Researcher: A loop tryptophan stands out at this site on the target, a eukaryotic protein similar to glutaredoxin.

The target sequence is: MAASKAKVQSIIEENPVAVFSKSWCPYCRQAKQLLSESGAKFYAIELDQVDDGSAIQSALGEMTGQTTVPSIFIAQKHIGGNSDLQSKRRELKNMLKSAGAL

The starting design, an 88-residue minibinder, is: SMIRIFVRLLENSKDPDAKKLLKAFKKYARKSGLAKRVAAMVTTGAGSKPEQIEIMQQFAIYLMVNEPKLVPAFEKTMDKVDALRAAQ

Predicted structure:
């Protein structure tokens, strides 16, 4: 658990936009599509394709209160899931610019 | 195997949504020409990881278009599949 929290923190700190994702998840696809359409440079980790994916997902649940994917961070702030990201569509380019993600 | 675990979880579930989801998966497999291949995957555990991920990705897209009410059940089931795979 502690190692998984440290890994989550490292990913968030190293990447202006970080998406914790699963390859089969349609809402993860929608979130990535919106980010791409907005011109974002983002890092996505596919938790179903890494050995410690379940541990990372549990760590996200403890750190944010959200166990579901996608779990999205911009400028180290937890945005939430796909619906939360879609609700910020109007301001997203400004958020990305401020994060250094354009 | 991801698809074997997915099907077995749905077969053994008492949740009405699991029954509907399994029916949708079988329908998808038939429409996509995958019925025999999926049956073999369930029976023997056959199929590479990339192949099984691709099938589940396409099934998720099928659900979003044709049965969007089942997407939450799909995600819940796949979370259980992922957890069971990680325990190995």
């Amino acid at each position: 658990m502690a190692a998984s929290k440290a890994k989550v923190q490292s990913i968030i700190e190293e990447n202006p936009v970080a998406v914790f994702s699963k390859s089969w998840c349609p809402y993860c696809r929608q979130a990535k599509q919106l980010l791409s359409e907005s011109g974002a440079k983002f890092y996505a980790i596919e938790l179903d394709q890494v050995d410690d994916g379940s541990a990372i997902q549990s760590a996200l649940g403890e750190m944010t209160g959200q166990t579901t994917v996608p779990s999205i961070f911009i400028a180290q702030k937890h945005i939430g899931g796909n619906s939360d990201l879609q609700s910020k569509r109007r301001e997203l380019k400004n958020m990305l610019k401020s994060a250094g993600a354009l | 195997s991801m698809i074997r675990i997915f099907v077995r979880l749905l077969e053994n579930s008492k949740d009405p949504d699991a029954k509907k989801l399994l029916k949708a998966f079988k329908k998808y497999a038939r429409k996509s020409g995958l019925a025999k291949r999926v049956a073999a995957m369930v029976t023997t555990g056959a199929g590479s990881k990339p192949e099984q991920i691709e099938i589940m990705q396409q099934f998720a897209i099928y659900l979003m278009v044709n049965e969007p009410k089942l997407v939450p059940a799909f995600e819940k089931t796949m979370d259980k599949v992922d957890a069971l795979r990680a325990a190995q």

How do they meet?

Modeller: All structures and outcomes here come from computation, with nothing measured by experiment. In binder helix 5, F74, E75 and M78 lie against that tryptophan, target W24, and D82 hydrogen-bonds to it. Binder D79 forms a salt bridge with target K22, and binder V71 meets target Y27. Helix 4 contacts target S23, P26, R29 and Q30.

Researcher: What do the binder substitutions D79K and R85S do?

Modeller: That variant scores below the start, which remains the running best. Binder R85 only grazes target D48, whereas D79K turns the partner of target K22 positive. Repulsion is plausible, but there is no reliable pose to confirm it.

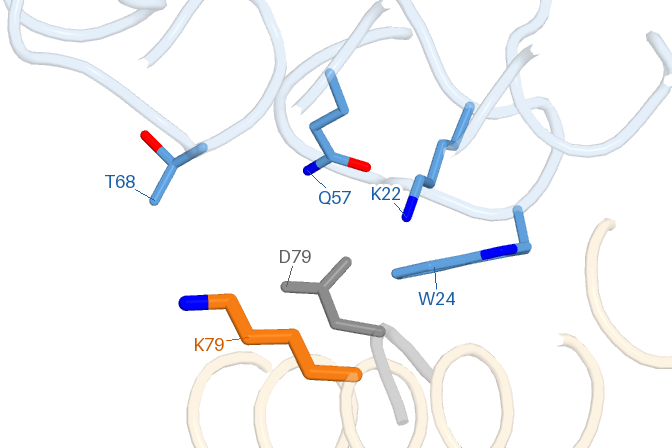
D79K near target K22 and W24, with the old side chain gray, the new one orange and target residues blue. Dashes in these pictures mark polar contacts in a single prediction; only those that persist from model to model count as bonds in the text.

Researcher: And K49E with I61L, in helix 4?

Modeller: They score level with the start and are not kept. Either residue at 49 just brushes target Q49, and leucine rests against target R29 as the similarly sized isoleucine does.

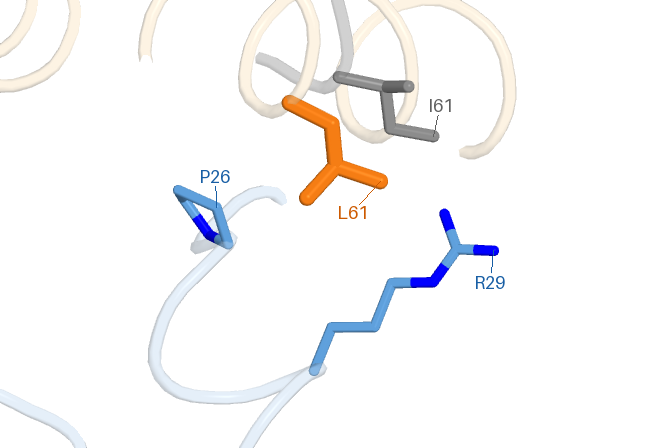
I61L beside target P26 and R29.

Researcher: What about F74K with M78V?

Modeller: This pair scores far below the start. Both original residues press against target W24, and the variant cannot be placed with confidence. A charge and a shorter side chain probably spoil the hydrophobic surface around the indole ring.

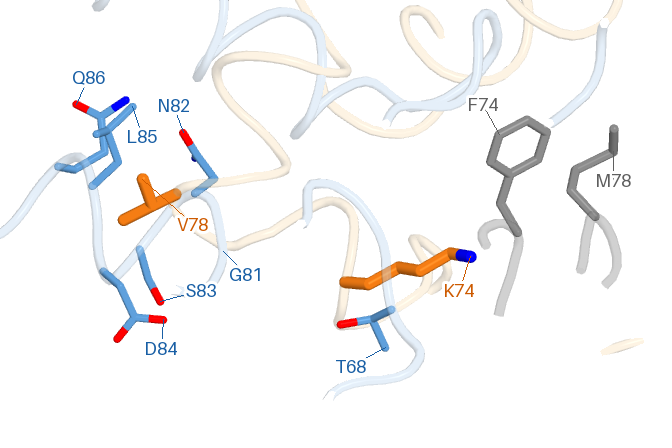
F74K and M78V laid onto the earlier pose, with target T68 and G81 through Q86.

Researcher: E67D with E75Q?

Modeller: The variant scores above the start and becomes the running best. Loop position 67 has no stable target contact either way. Binder E75 meets only target W24, while Q75 also reaches P26 and Y27. A neutral amide may suit those rings better than a charge, though neither substitution is tested alone.

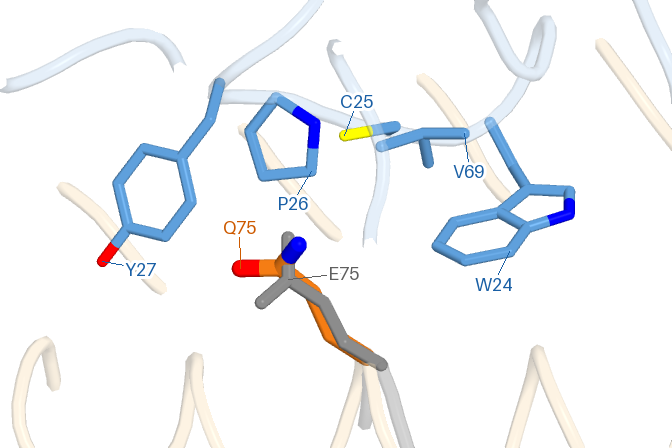
E75Q with target W24, P26 and Y27.

Researcher: From there, M78L with D82F?

Modeller: That scores far below the running best, with no dependable pose. Binder M78 lies against target W24, while D82 hydrogen-bonds to that ring and now forms a salt bridge with target K22. Phenylalanine can make neither polar bond, a likely part of the cost.

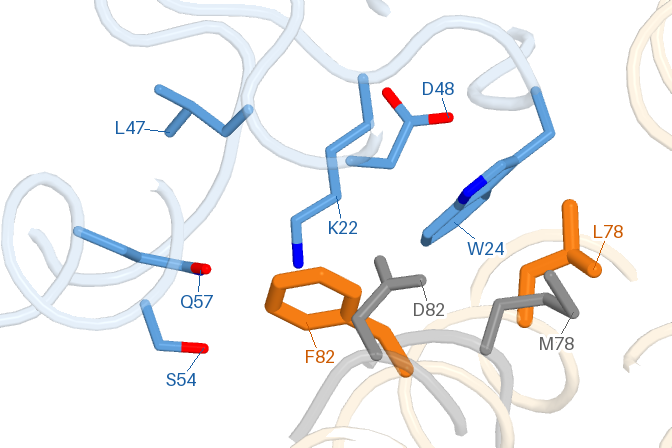
M78L and D82F near target K22, W24 and D48.

Researcher: How do P16E and M56A fare?

Modeller: About the same as the running best, which stays. Position 16 in helix 2 makes no lasting contact, and 56 in helix 4 only skims target W24, as methionine or alanine.

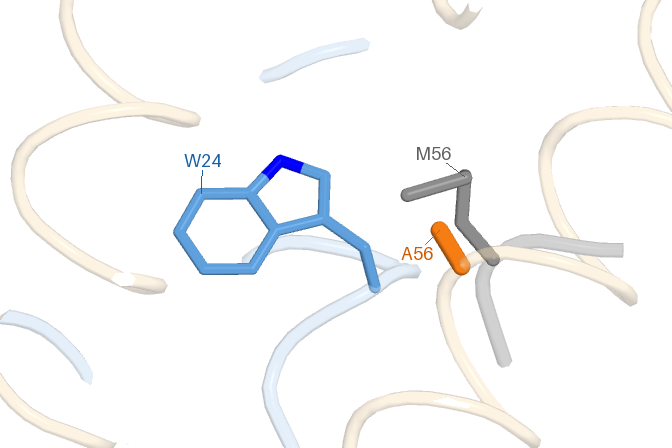
M56A beside target W24.

Researcher: And M78N with D82L?

Modeller: It falls far below the running best, and its placement is uncertain. Asparagine is presumably a poor stand-in for methionine against target W24, and leucine cannot reproduce the aspartate's polar bonds to target K22 and W24.

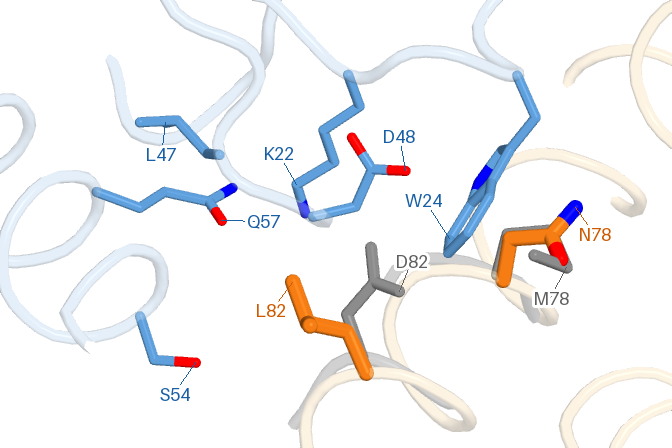
M78N and D82L near target K22, W24 and D48.

Researcher: What if P16E comes with K31E?

Modeller: The score is essentially unchanged, and neither is kept. These helix 2 positions have no persistent target contact before or after.

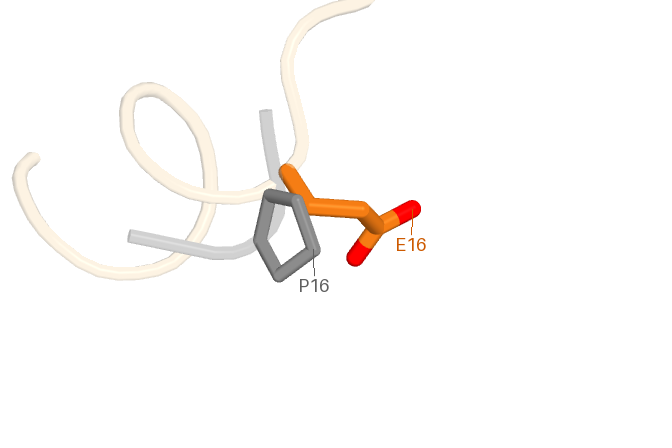
P16E, with no target residue close enough to draw.

Researcher: R37A with K49D?

Modeller: They roughly tie with the running best, which stands. Position 37 in helix 3 stays out of the interface. Binder K49 grazes target D48 and Q49, and aspartate gives up that touch at no apparent cost.

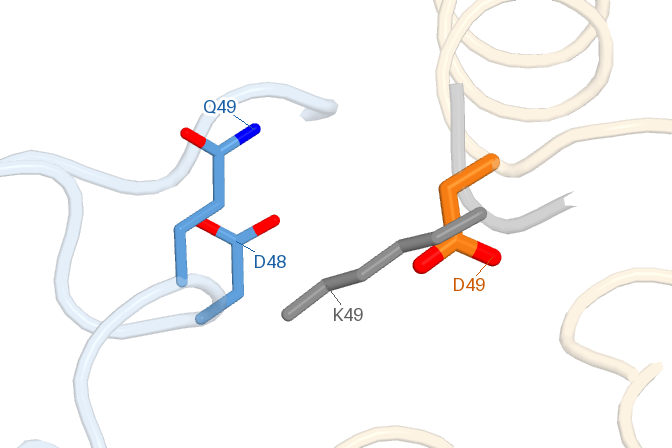
K49D with target D48 and Q49.

Researcher: What comes of F74W with D79Y?

Modeller: A score far below the running best. Binder F74 sits against target W24 and P26, and binder D79 pairs with target K22 while touching W24. Extra bulk or the lost charge could be responsible, but the new pose is too uncertain to say.

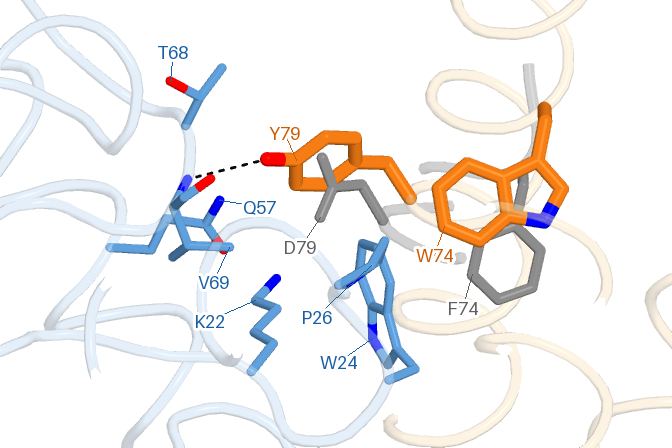
F74W and D79Y near target K22, W24 and P26.

Researcher: I53Y with D82R?

Modeller: This variant lands far below the running best, without a trustworthy pose. Binder I53, in helix 4, leans on target Q49, and tyrosine may fit poorly there. Arginine at 82 may repel target K22, which the aspartate attracts.

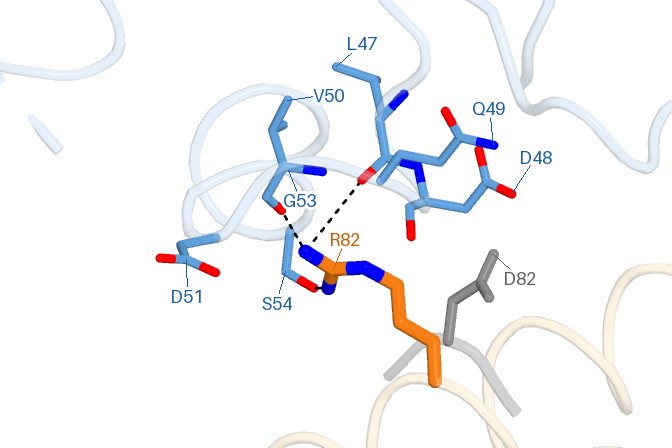
D82R near target D48, Q49 and D51.

Researcher: And I53N with A60I?

Modeller: Together they score far below the running best. Binder I53 meets target Q49 and binder A60 meets target P26, but their replacements cannot be located reliably. Lost hydrophobic packing at 53 or a branched side chain crowding the proline might explain it.

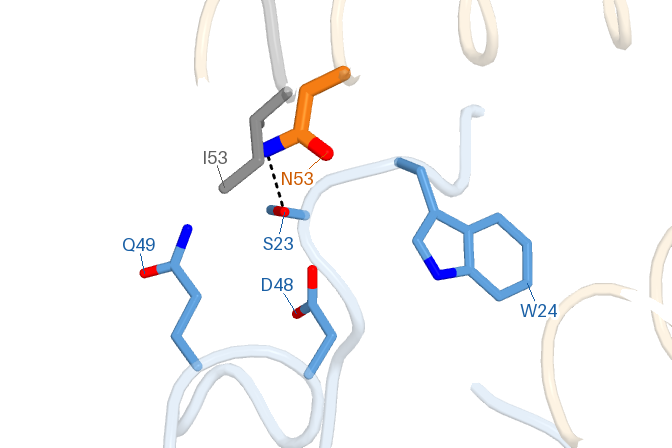
I53N near target S23, W24, D48 and Q49.

Researcher: What about K14D with A60M?

Modeller: That scores far above the running best and takes its place. Loop position 14 has no regular target contact in either form. In helix 4, A60 reaches only target P26, whereas M60 spans W24, P26 and Y27. Flexible, hydrophobic methionine plausibly moulds itself to those rings, although its effect is not isolated.

The interface also shifts. Binder I53 and Q57 gain packing against target W24, and that glutamine also gains target P26. Binder V71 and Q75 lose their packing against target Y27, and Q75 leaves target W24 too.

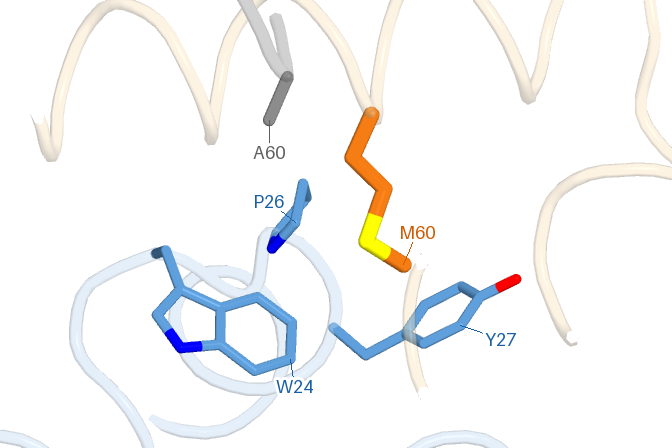
A60M with target W24, P26 and Y27.

Researcher: On that design, I61T with K76E?

Modeller: The pair scores on a par with the running best and is not adopted. Binder I61 rests on target P26, which threonine only brushes, and 76 in helix 5 has no stable contact either way. Binder Q57 loses its hydrogen bond to the target S23 backbone, with no evident penalty.

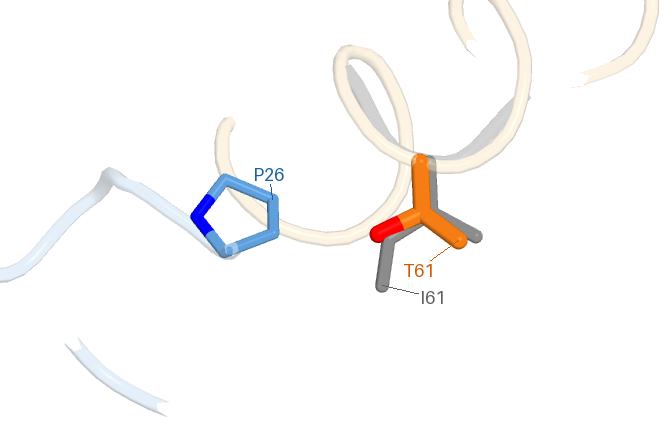
I61T beside target P26.

Researcher: M2L with I53M?

Modeller: They come in far below the running best. Position 2 in helix 1 loses a faint touch on target W24. Binder I53 contacts target S23 and W24, while methionine keeps only W24. These small changes do not clearly explain so large a drop.

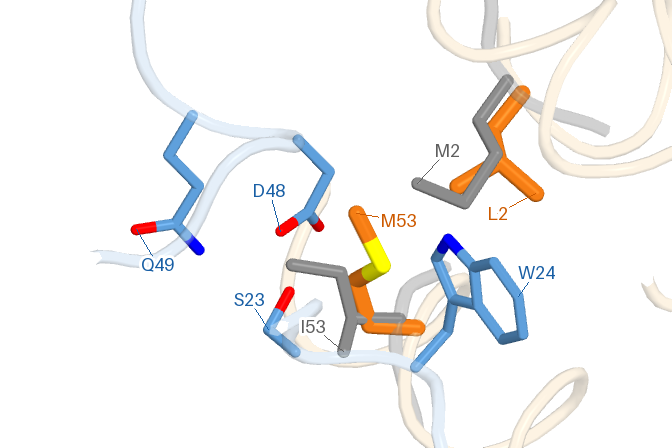
M2L and I53M with target S23, W24, D48 and Q49.

Researcher: How about V71W with D79E, in helix 5?

Modeller: The result is far below the running best, with no settled pose. Binder V71 skims target Y27, and binder D79 bonds to K22 and Q57 of the target. Glutamate keeps the charge, so its extra length or the tryptophan's bulk may be the trouble.

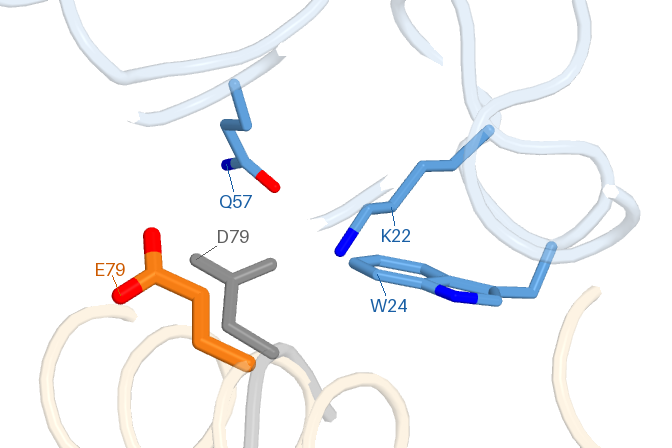
D79E laid onto the earlier pose, with target K22, W24 and Q57.

Researcher: I53A with F74Y?

Modeller: This one scores far below the running best. Both original side chains lie against target W24, with I53 also on target S23. Alanine may leave a gap, or tyrosine's hydroxyl may be hard to accommodate, but no convincing pose emerges.

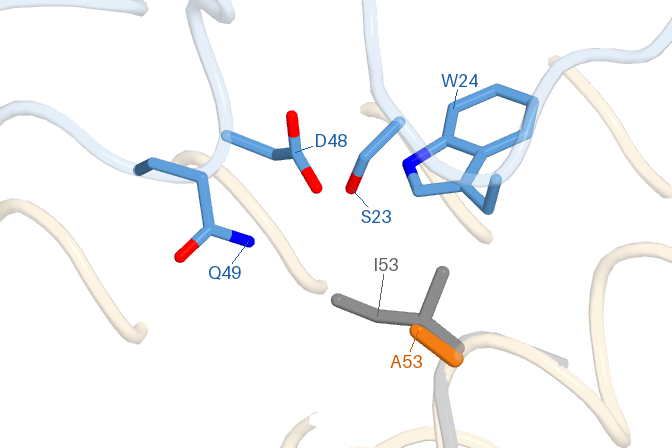
I53A laid onto the earlier pose, with target S23 and W24.

Researcher: And M64F with D79R?

Modeller: Their score is far below the running best. In helix 4, M64 covers target P26 and Y27, while phenylalanine keeps only P26. Arginine at 79 loses the bonds to target K22 and Q57. Binder I53 also comes off target W24, and binder Q57 off target P26, so the cost may be spread widely.

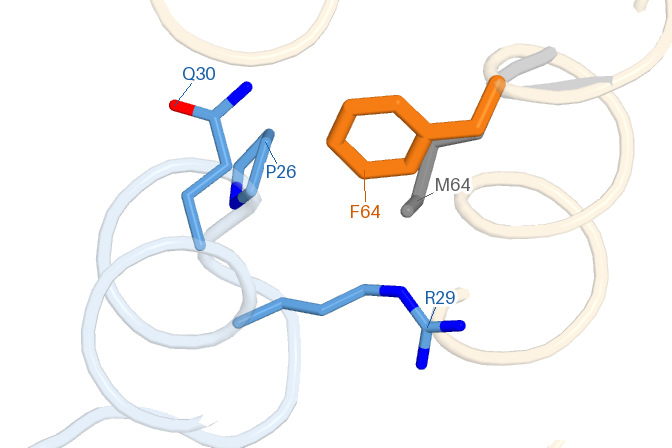
M64F near target P26, R29 and Q30, with the old binder laid onto the new pose.

Researcher: What does D79S with A86H give?

Modeller: It scores far below the running best. Near the end of helix 5, A86 hardly reaches target D51, whereas histidine lies along target D48 through D51, hydrogen-bonding to D51 and the D48 backbone. However, serine at 79 trades the salt bridge with target K22 for a hydrogen bond, and binder D82 stops packing against that lysine. The new contacts apparently do not make up for those losses.

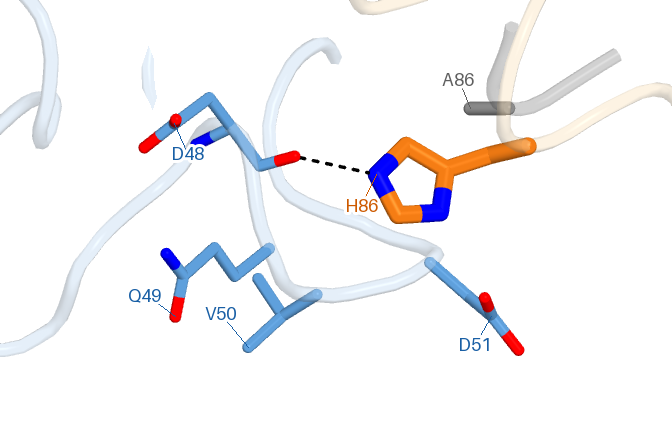
A86H with target D48, Q49, V50 and D51.

Researcher: Which design is best overall?

Modeller: The one carrying K14D, A60M, E67D and E75Q, which scores far above the start and has a confidently predicted interface.

Its sequence is: SMIRIFVRLLENSDDPDAKKLLKAFKKYARKSGLAKRVAAMVTTGAGSKPEQIEIMQQFMIYLMVNDPKLVPAFQKTMDKVDALRAAQ

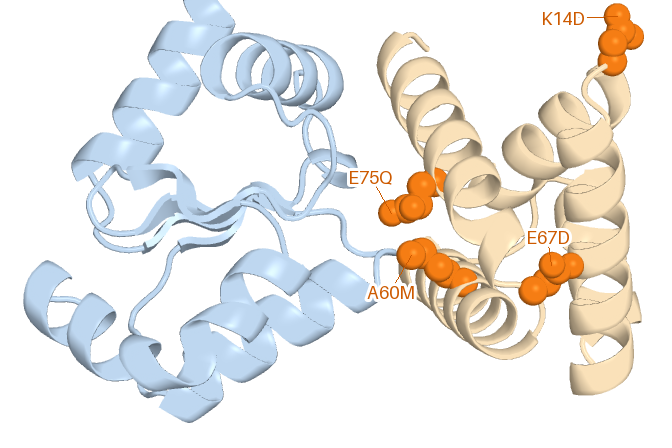
The final complex, with the target pale blue, the binder pale orange and side chains that differ from the start as orange spheres.

Researcher: So what does this target want from a binder?

Modeller: The predictions favor hydrophobic cover for its rings: binder I53, F74 and M78 around target W24, and flexible methionines at 60 and 64 across target P26 and Y27, with M60 also reaching W24. They favor aspartates at binder 79 and 82, both paired with target K22 and hydrogen-bonded to target Q57 and W24 respectively. Binder Q57 adds hydrogen bonds to target R29 and the S23 backbone, though the latter appears dispensable. Binder positions 49, 56 and 61 tolerate the substitutions tried.

Because substitutions come in pairs, each position's role is an inference. With that caution, the predictions argue against removing or reversing the charge at 79 or 82, changing size or polarity at 53, 74 or 78, or trading a salt bridge with target K22 for extra contacts at the rim.